The target is a VRR-NUC domain-containing protein.

Target sequence: MDKQELIDRLNGNYPEYTQKPQHKKVQREGQLQIACVRWFRLQYPAFSTLLFHPKNEADGATSGKKLAINAASGVVPGVPDLILALPSMKDGKTGIIYENPEVYFGLGIELKYGKTNNQSANQKRFQGYWQSAGYKYALCRSLEDFIEVVKAYMQAAEANAFEKVRSYHLINDDTEHNKQVLNKIIKNKK

Starting minibinder sequence: GIEERLFLNVIYEYTDENGESKPRIVDLEVDDEKEAEELRGRVEEVLKGYRVVIQVVLDDVEVDDN

Predicted structure:
Amino acid sequence: MDKQELIDRLNGNYPEYTQKPQHKKVQREGQLQIACVRWFRLQYPAFSTLLFHPKNEADGATSGKKLAINAASGVVPGVPDLILALPSMKDGKTGIIYENPEVYFGLGIELKYGKTNNQSANQKRFQGYWQSAGYKYALCRSLEDFIEVVKAYMQAAEANAFEKVRSYHLINDDTEHNKQVLNKIIKNKK
Amino acid sequence: GIEERLFLNVIYEYTDENGESKPRIVDLEVDDEKEAEELRGRVEEVLKGYRVVIQVVLDDVEVDDN
Repeated sequence: MDKQELIDRLNGNYPEYTQKPQHKKVQREGQLQIACVRWFRLQYPAFSTLLFHPKNEADGATSGKKLAINAASGVVPGVPDLILALPSMKDGKTGIIYENPEVYFGLGIELKYGKTNNQSANQKRFQGYWQSAGYKYALCRSLEDFIEVVKAYMQAAEANAFEKVRSYHLINDDTEHNKQVLNKIIKNKK
Repeated sequence: GIEERLFLNVIYEYTDENGESKPRIVDLEVDDEKEAEELRGRVEEVLKGYRVVIQVVLDDVEVDDN
């Protein structure tokens, strides 16, 4: 069912909705990040704790002393908005992830909203180190981009989880916790 | 100006004629939480059998100040 067919069926059952005016969203990077994380947690509840936003802020640092403290405490310029700490296979290959040069050790995702909002120099430098260390890097400009990248990444990562990681993540404690987190998110957005 | 509005964000998978699974994302603006809950039920009924993610979100919109 495509988007228009969905709207047509809603119109048949709820015509007052489809006839009222709709406003155009102001689209922002922060809301893109929330939508991406929300979708991931709903789609992959067993792996929800492995997708995280690293708090890598130098916010409000205007003195050389504050900047030095941030650097000494582990703040690194250009770290991606989201990190998925789950290995996968390169180029959509399937198989057992271990002793295989065709693996990725994890995924870093930079979110950029808009056609002209590009990576900073620090982000490009970090991408280079990240990829040379055996990790995948993706730039996503929409929720659709994020979904396509993550689905392709997770295809091999889930298959490998059967072999090593699945029993850990499918054992009751983490899966139930992730379901509870998901239920709280849905309830709080109502 | 810019105002906050409530949306039902619907994400579901659509299999095209070539067998490829593609995401579909639909934002349905609603007036309040009561309408959001009713619309959720109707969307879930229409998308029965689909893998669906539905959430209620606040997002900014452009409103004309005429």

All structures and binding effects described here are computational predictions, and none should be taken as an experimental result.

The first design changed the binder's glutamate 29 to proline, in strand 2, and aspartate 31 to glycine, in a loop. The pair was predicted to be harmless. The starting binder had no reliable placement on the target, and removing these two negative charges did not give it one, so it remained the parent sequence.

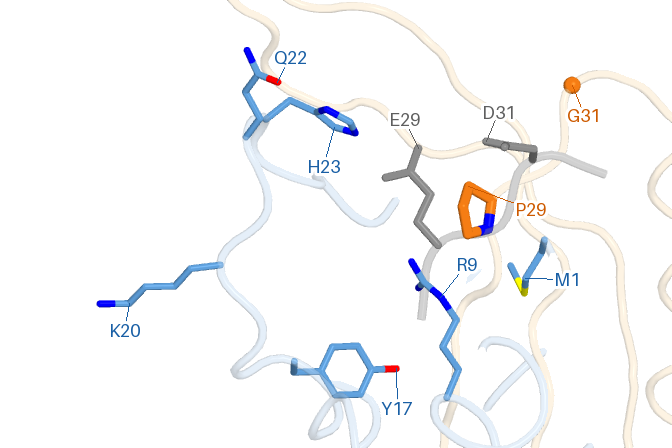
Glutamate 29 to proline and aspartate 31 to glycine, with old side chains in gray, new ones in orange, and target residues including Lys20, Gln22 and His23 in blue. Only one of the repeated predictions is pictured each time, with dashes for its possible hydrogen bonds; a bond that most other predictions lack is treated as absent in the text.

Changing isoleucine 25 to lysine, in strand 2, was predicted to be harmful and was dropped. A branched hydrophobic side chain became long and positively charged, but neither version docked convincingly, so no contacts explained the loss.

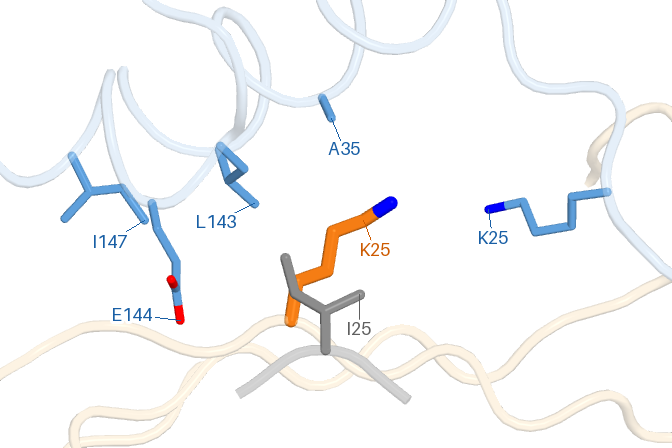
Isoleucine 25 to lysine, with target residues including Leu143, Glu144 and Ile147.

In strand 3, aspartate 59 to glutamate came out as harmless in the prediction. The longer acid was modelled against the target's Lys25, a plausible partner for a negative charge. That contact brought no overall gain, and the aspartate stayed.

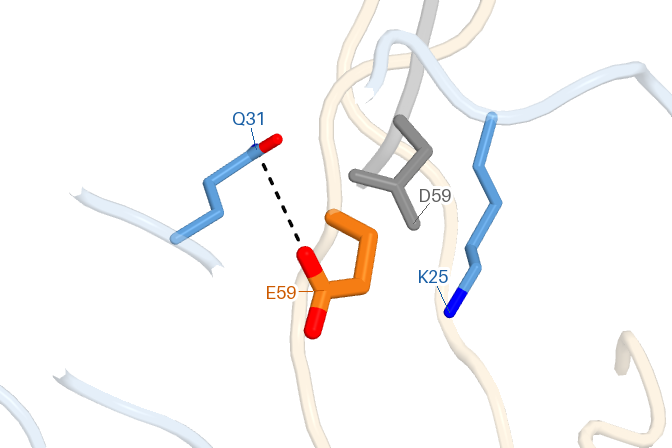
Aspartate 59 to glutamate, with the target's Lys25 and Gln31.

Valine 61 to glutamine, further along strand 3, was predicted to do harm and was set aside. Valine generally suits strands better than glutamine does, which may have mattered, but there was no dependable interface to inspect.

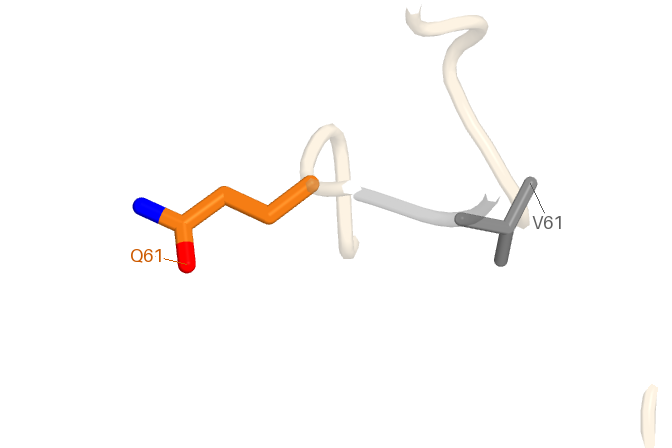
Valine 61 to glutamine, with the parent binder overlaid on the new pose and no target residue close enough to draw.

The next design changed isoleucine 11 to leucine in strand 1, with a harmless predicted effect. The side chain kept its size and hydrophobic character, and the binder's position remained uncertain. The parent sequence was retained.

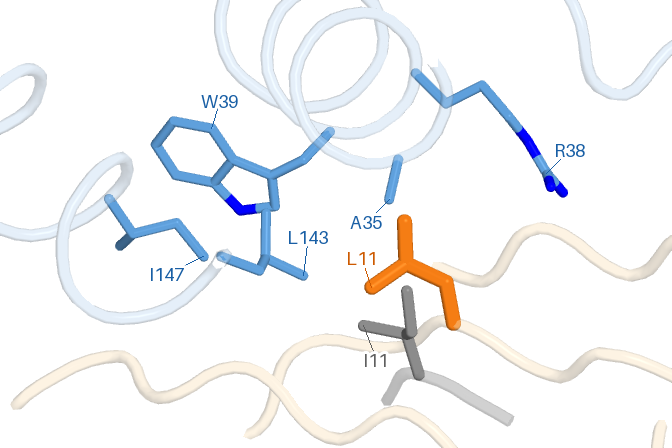
Isoleucine 11 to leucine, with target residues including Ala35, Arg38 and Trp39.

Tyrosine 12 to phenylalanine, next door in strand 1, was predicted to be harmless too. Removing the ring's hydroxyl left the docking unresolved, and the change was not kept.

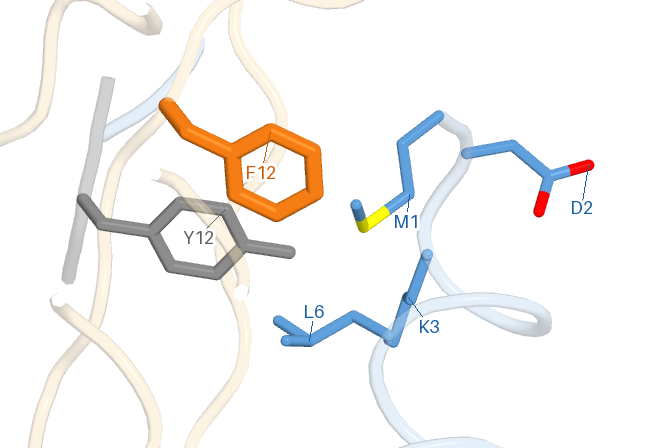
Tyrosine 12 to phenylalanine, with the target's Met1, Asp2, Lys3 and Leu6.

For arginine 51 to lysine, in a binder loop, the prediction was neutral. Both residues carry a positive charge on a flexible chain, and neither gave a trustworthy complex. Arginine stayed.

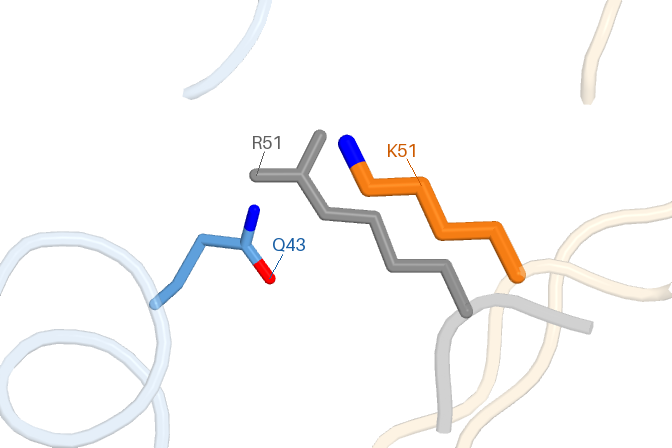
Arginine 51 to lysine, with the target's Gln43.

Back in strand 2, isoleucine 25 to leucine was predicted to be harmless and was not adopted. Set beside the lysine result, this suggested a preference for a hydrophobic residue here, though there were no reliable contacts to support the idea.

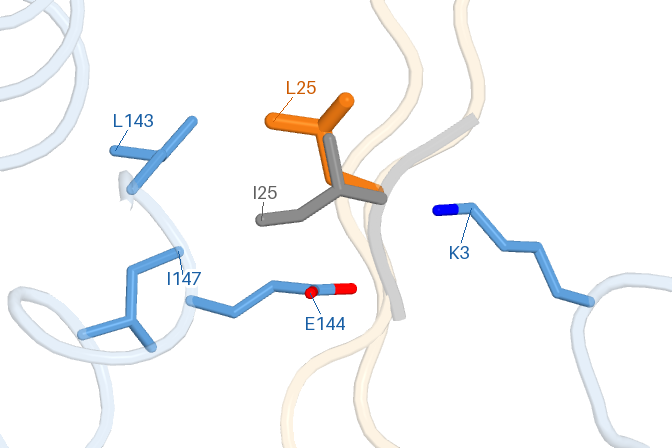
Isoleucine 25 to leucine, with target residues including Leu143, Glu144 and Ile147.

Changing tyrosine 12 to arginine made no appreciable predicted difference, so the parent sequence stood. With the binder still lacking a settled position, exchanging a ring for a positive charge said little about the target's preferences.

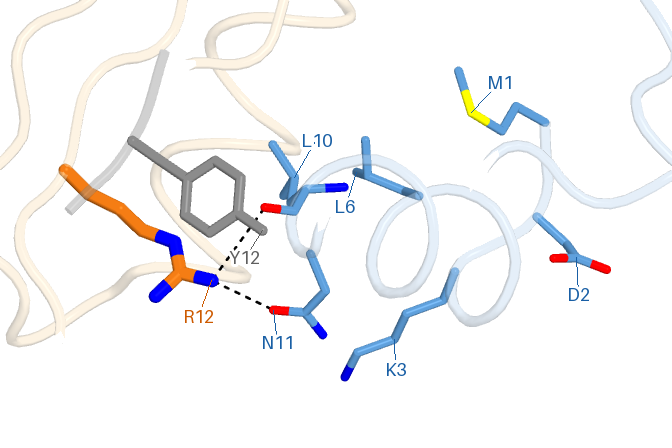
Tyrosine 12 to arginine, with target residues including Leu6, Leu10 and Asn11.

Serine 21 to histidine, in strand 2, was also predicted to be harmless. The larger polar side chain did not establish a clear interface, and serine was retained.

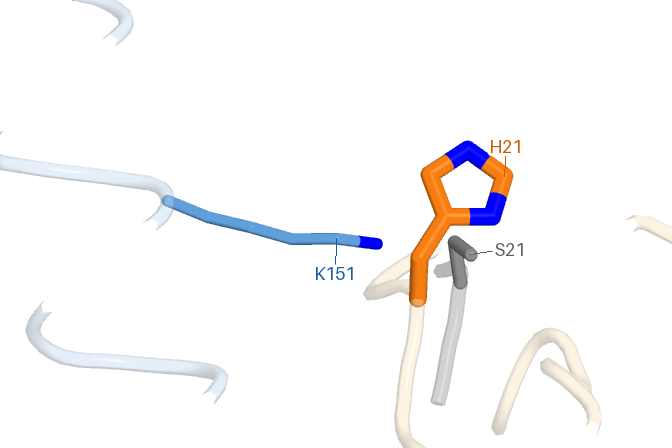
Serine 21 to histidine, with the target's Lys151.

Valine 53 to aspartate, in strand 3, was predicted to be very helpful. Where the parent sequence had no clear placement, this design docked with Asp53 against the target's Arg38, forming a salt bridge through its side chain and a hydrogen bond through its backbone. A small polar residue probably suited the arginine's charged tip better than valine did. This became the parent sequence.

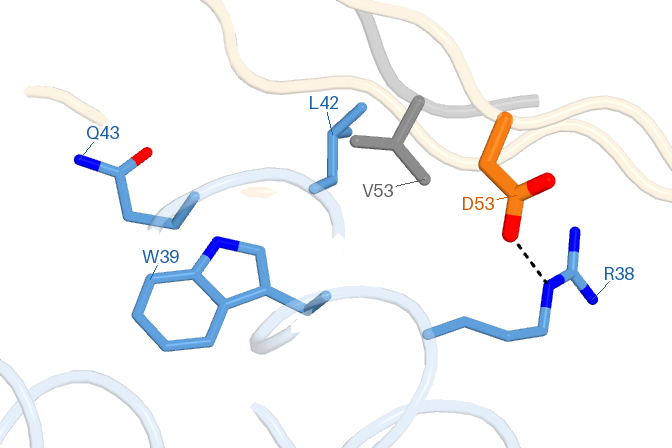
Valine 53 to aspartate, with the target's Arg38, Trp39, Leu42 and Gln43.

On that background, isoleucine 11 to aspartate was predicted to be severely harmful. Ile11 had rested against the target's Ala35 and Arg38, and with aspartate the defined docking disappeared. Despite the nearby arginine, this spot seemed to need hydrophobic packing, perhaps because burying a charge is costly. The change was discarded.

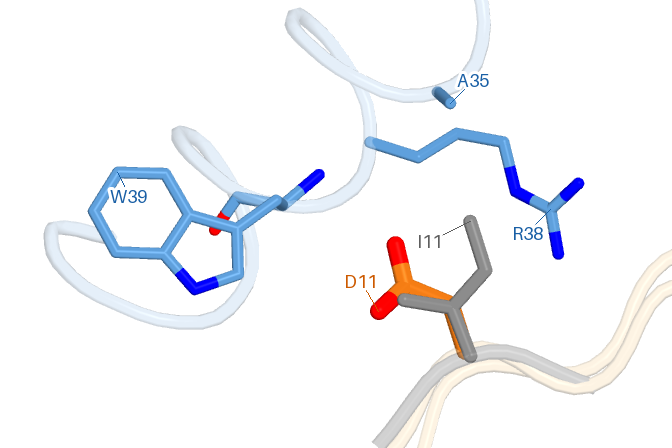
Isoleucine 11 to aspartate, overlaid on the parent pose, with the target's Ala35, Arg38 and Trp39.

Another design combined aspartate 53 to tyrosine with aspartate 60 to methionine, both in strand 3. Together they were predicted to be very harmful. Tyr53 gave up the contacts with the target's Arg38 and instead touched and hydrogen-bonded to its Gln43. Met60 kept the backbone pairing and packing with the target's Val26 but lost the salt bridge to its Arg28.

The binder also shifted. Its Asn9 and Ile11 lost their hold on Arg38, while its Ile11, Pro23 and Ile25 gained contacts with the target's Trp39, Glu148 and Glu144, respectively. Losing the interactions with both arginines was a likely cause of the decline, but neither change could be blamed alone, and neither was kept.

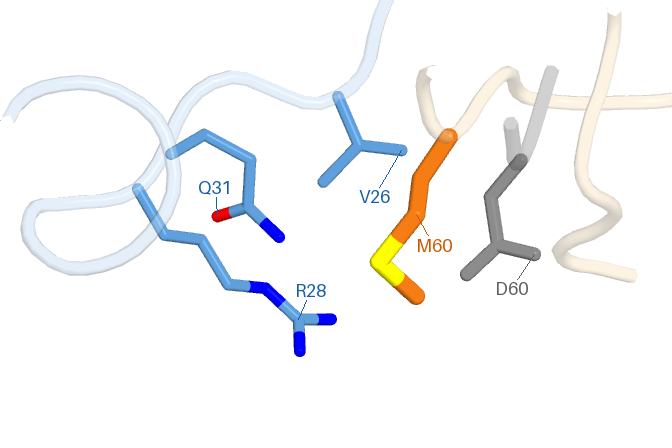
Aspartate 60 to methionine, with the target's Val26, Arg28 and Gln31.

Aspartate 53 to serine was harmless by prediction. Serine preserved the backbone hydrogen bond to the target's Arg38, replaced the salt bridge with a side-chain hydrogen bond, and touched the target's Leu42. Elsewhere, the backbone of the binder's Asp27 gained a hydrogen bond to the target's Arg9. A negative charge at position 53 therefore seemed dispensable, provided a small polar residue engaged Arg38. The parent sequence kept Asp53.

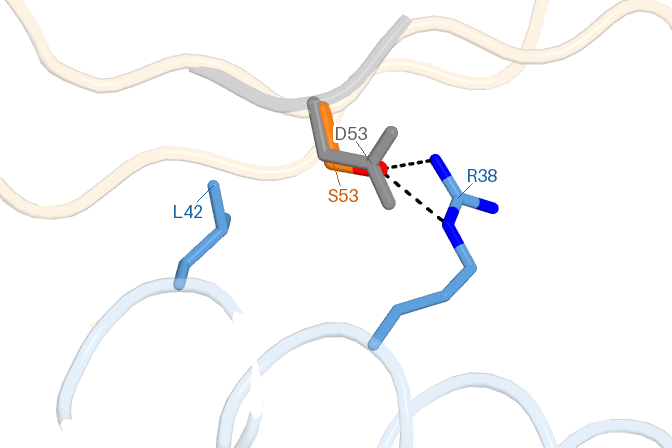
Aspartate 53 to serine, with the target's Arg38 and Leu42.

Pairing isoleucine 2 to tyrosine, in strand 1, with proline 23 to glutamine, in strand 2, was predicted to do great harm. Ile2 had only grazed the target's Val26, whereas Pro23 had sat against its Glu144 and Ile147. The new design could not be placed reliably and was dropped. Losing proline's compact, rigid ring may have mattered, but so may the added bulk of tyrosine.

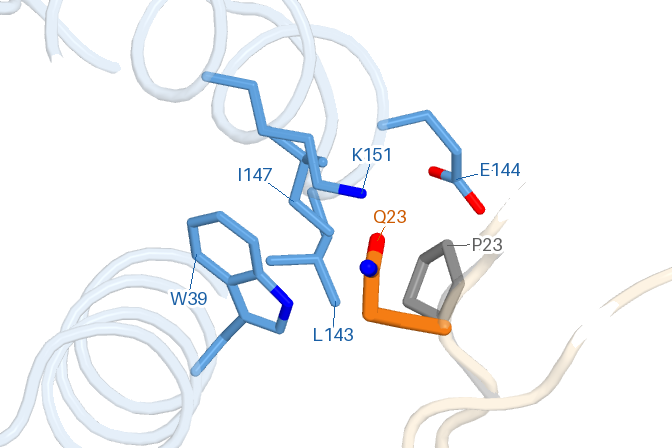
Proline 23 to glutamine, overlaid on the parent pose, with target residues including Trp39, Glu144 and Ile147.

Isoleucine 11 to methionine, in strand 1, came with leucine 28 to phenylalanine, in strand 2, and the combination was predicted to be helpful. Met11 kept the contacts with the target's Ala35 and Arg38 and extended to its Trp39 and Leu42. Where Leu28 had touched only the target's Arg9, Phe28 also reached its Met1, Leu6 and Leu10.

The binder's Tyr12 and Glu13 gained packing with the target's Leu10 and Leu42, respectively, and its Ser21 backbone hydrogen-bonded to the target's Lys151. Meanwhile, the binder's Ile25 and Leu39 lost touch with the target's Leu143 and Leu6. Fuller coverage of two hydrophobic patches plausibly explained the gain, although the share of each change was unknown. Both entered the parent sequence.

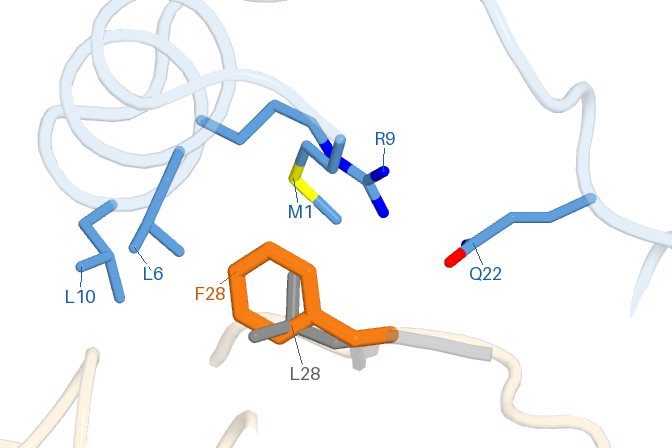
Leucine 28 to phenylalanine, with the parent binder overlaid on the new pose and target residues including Met1, Leu6, Arg9 and Leu10.

For glutamate 13 to methionine, in strand 1, the predicted effect was helpful. Glu13 had hydrogen-bonded to the target's Trp39 and leaned on its Leu42. Methionine gave up that bond and lay against both residues, while the binder's Asp53 also gained contact with Leu42. A flexible nonpolar chain probably matched this patch better than an acid did, and the change was kept.

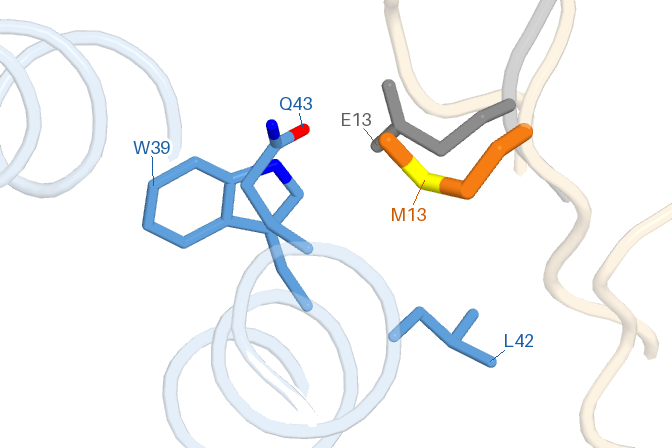
Glutamate 13 to methionine, with the target's Trp39, Leu42 and Gln43.

The best design overall carried valine 53 to aspartate, isoleucine 11 to methionine, leucine 28 to phenylalanine and glutamate 13 to methionine. It was predicted to be far better than the start, with a confidently modelled interface.

Final sequence: GIEERLFLNVMYMYTDENGESKPRIVDFEVDDEKEAEELRGRVEEVLKGYRVDIQVVLDDVEVDDN

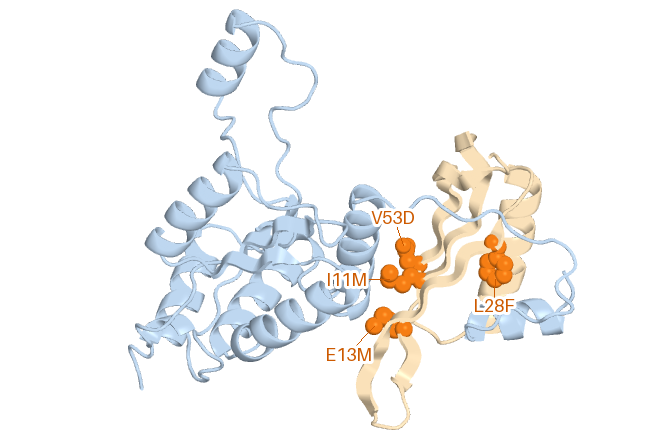
The whole final complex, with the target in pale blue, the binder in pale orange and side chains that differ from the start as orange spheres.

Against this target, the predictions favored a small polar residue, aspartate or serine, at binder position 53 to engage the target's Arg38, which the binder's Asn9 also hydrogen-bonded. They favored hydrophobic side chains at positions 11 and 13, where methionines covered the target's Trp39 and Leu42. Phenylalanine at 28, tested only alongside Met11, covered the patch around the target's Leu6 and Leu10.

The favored design also retained Pro23 against the target's Trp39 and Ile147, and Asp60 in a salt bridge with its Arg28. The backbones of the binder's Asp60 and Glu62 paired with the target's Val26 and Lys24. The predictions argued against aspartate at 11, valine at 53, and the combinations of Tyr53 with Met60 and Tyr2 with Gln23. Lysine at 25 and glutamine at 61 were disfavored too, though both were tried only in a binder with no settled position on the target.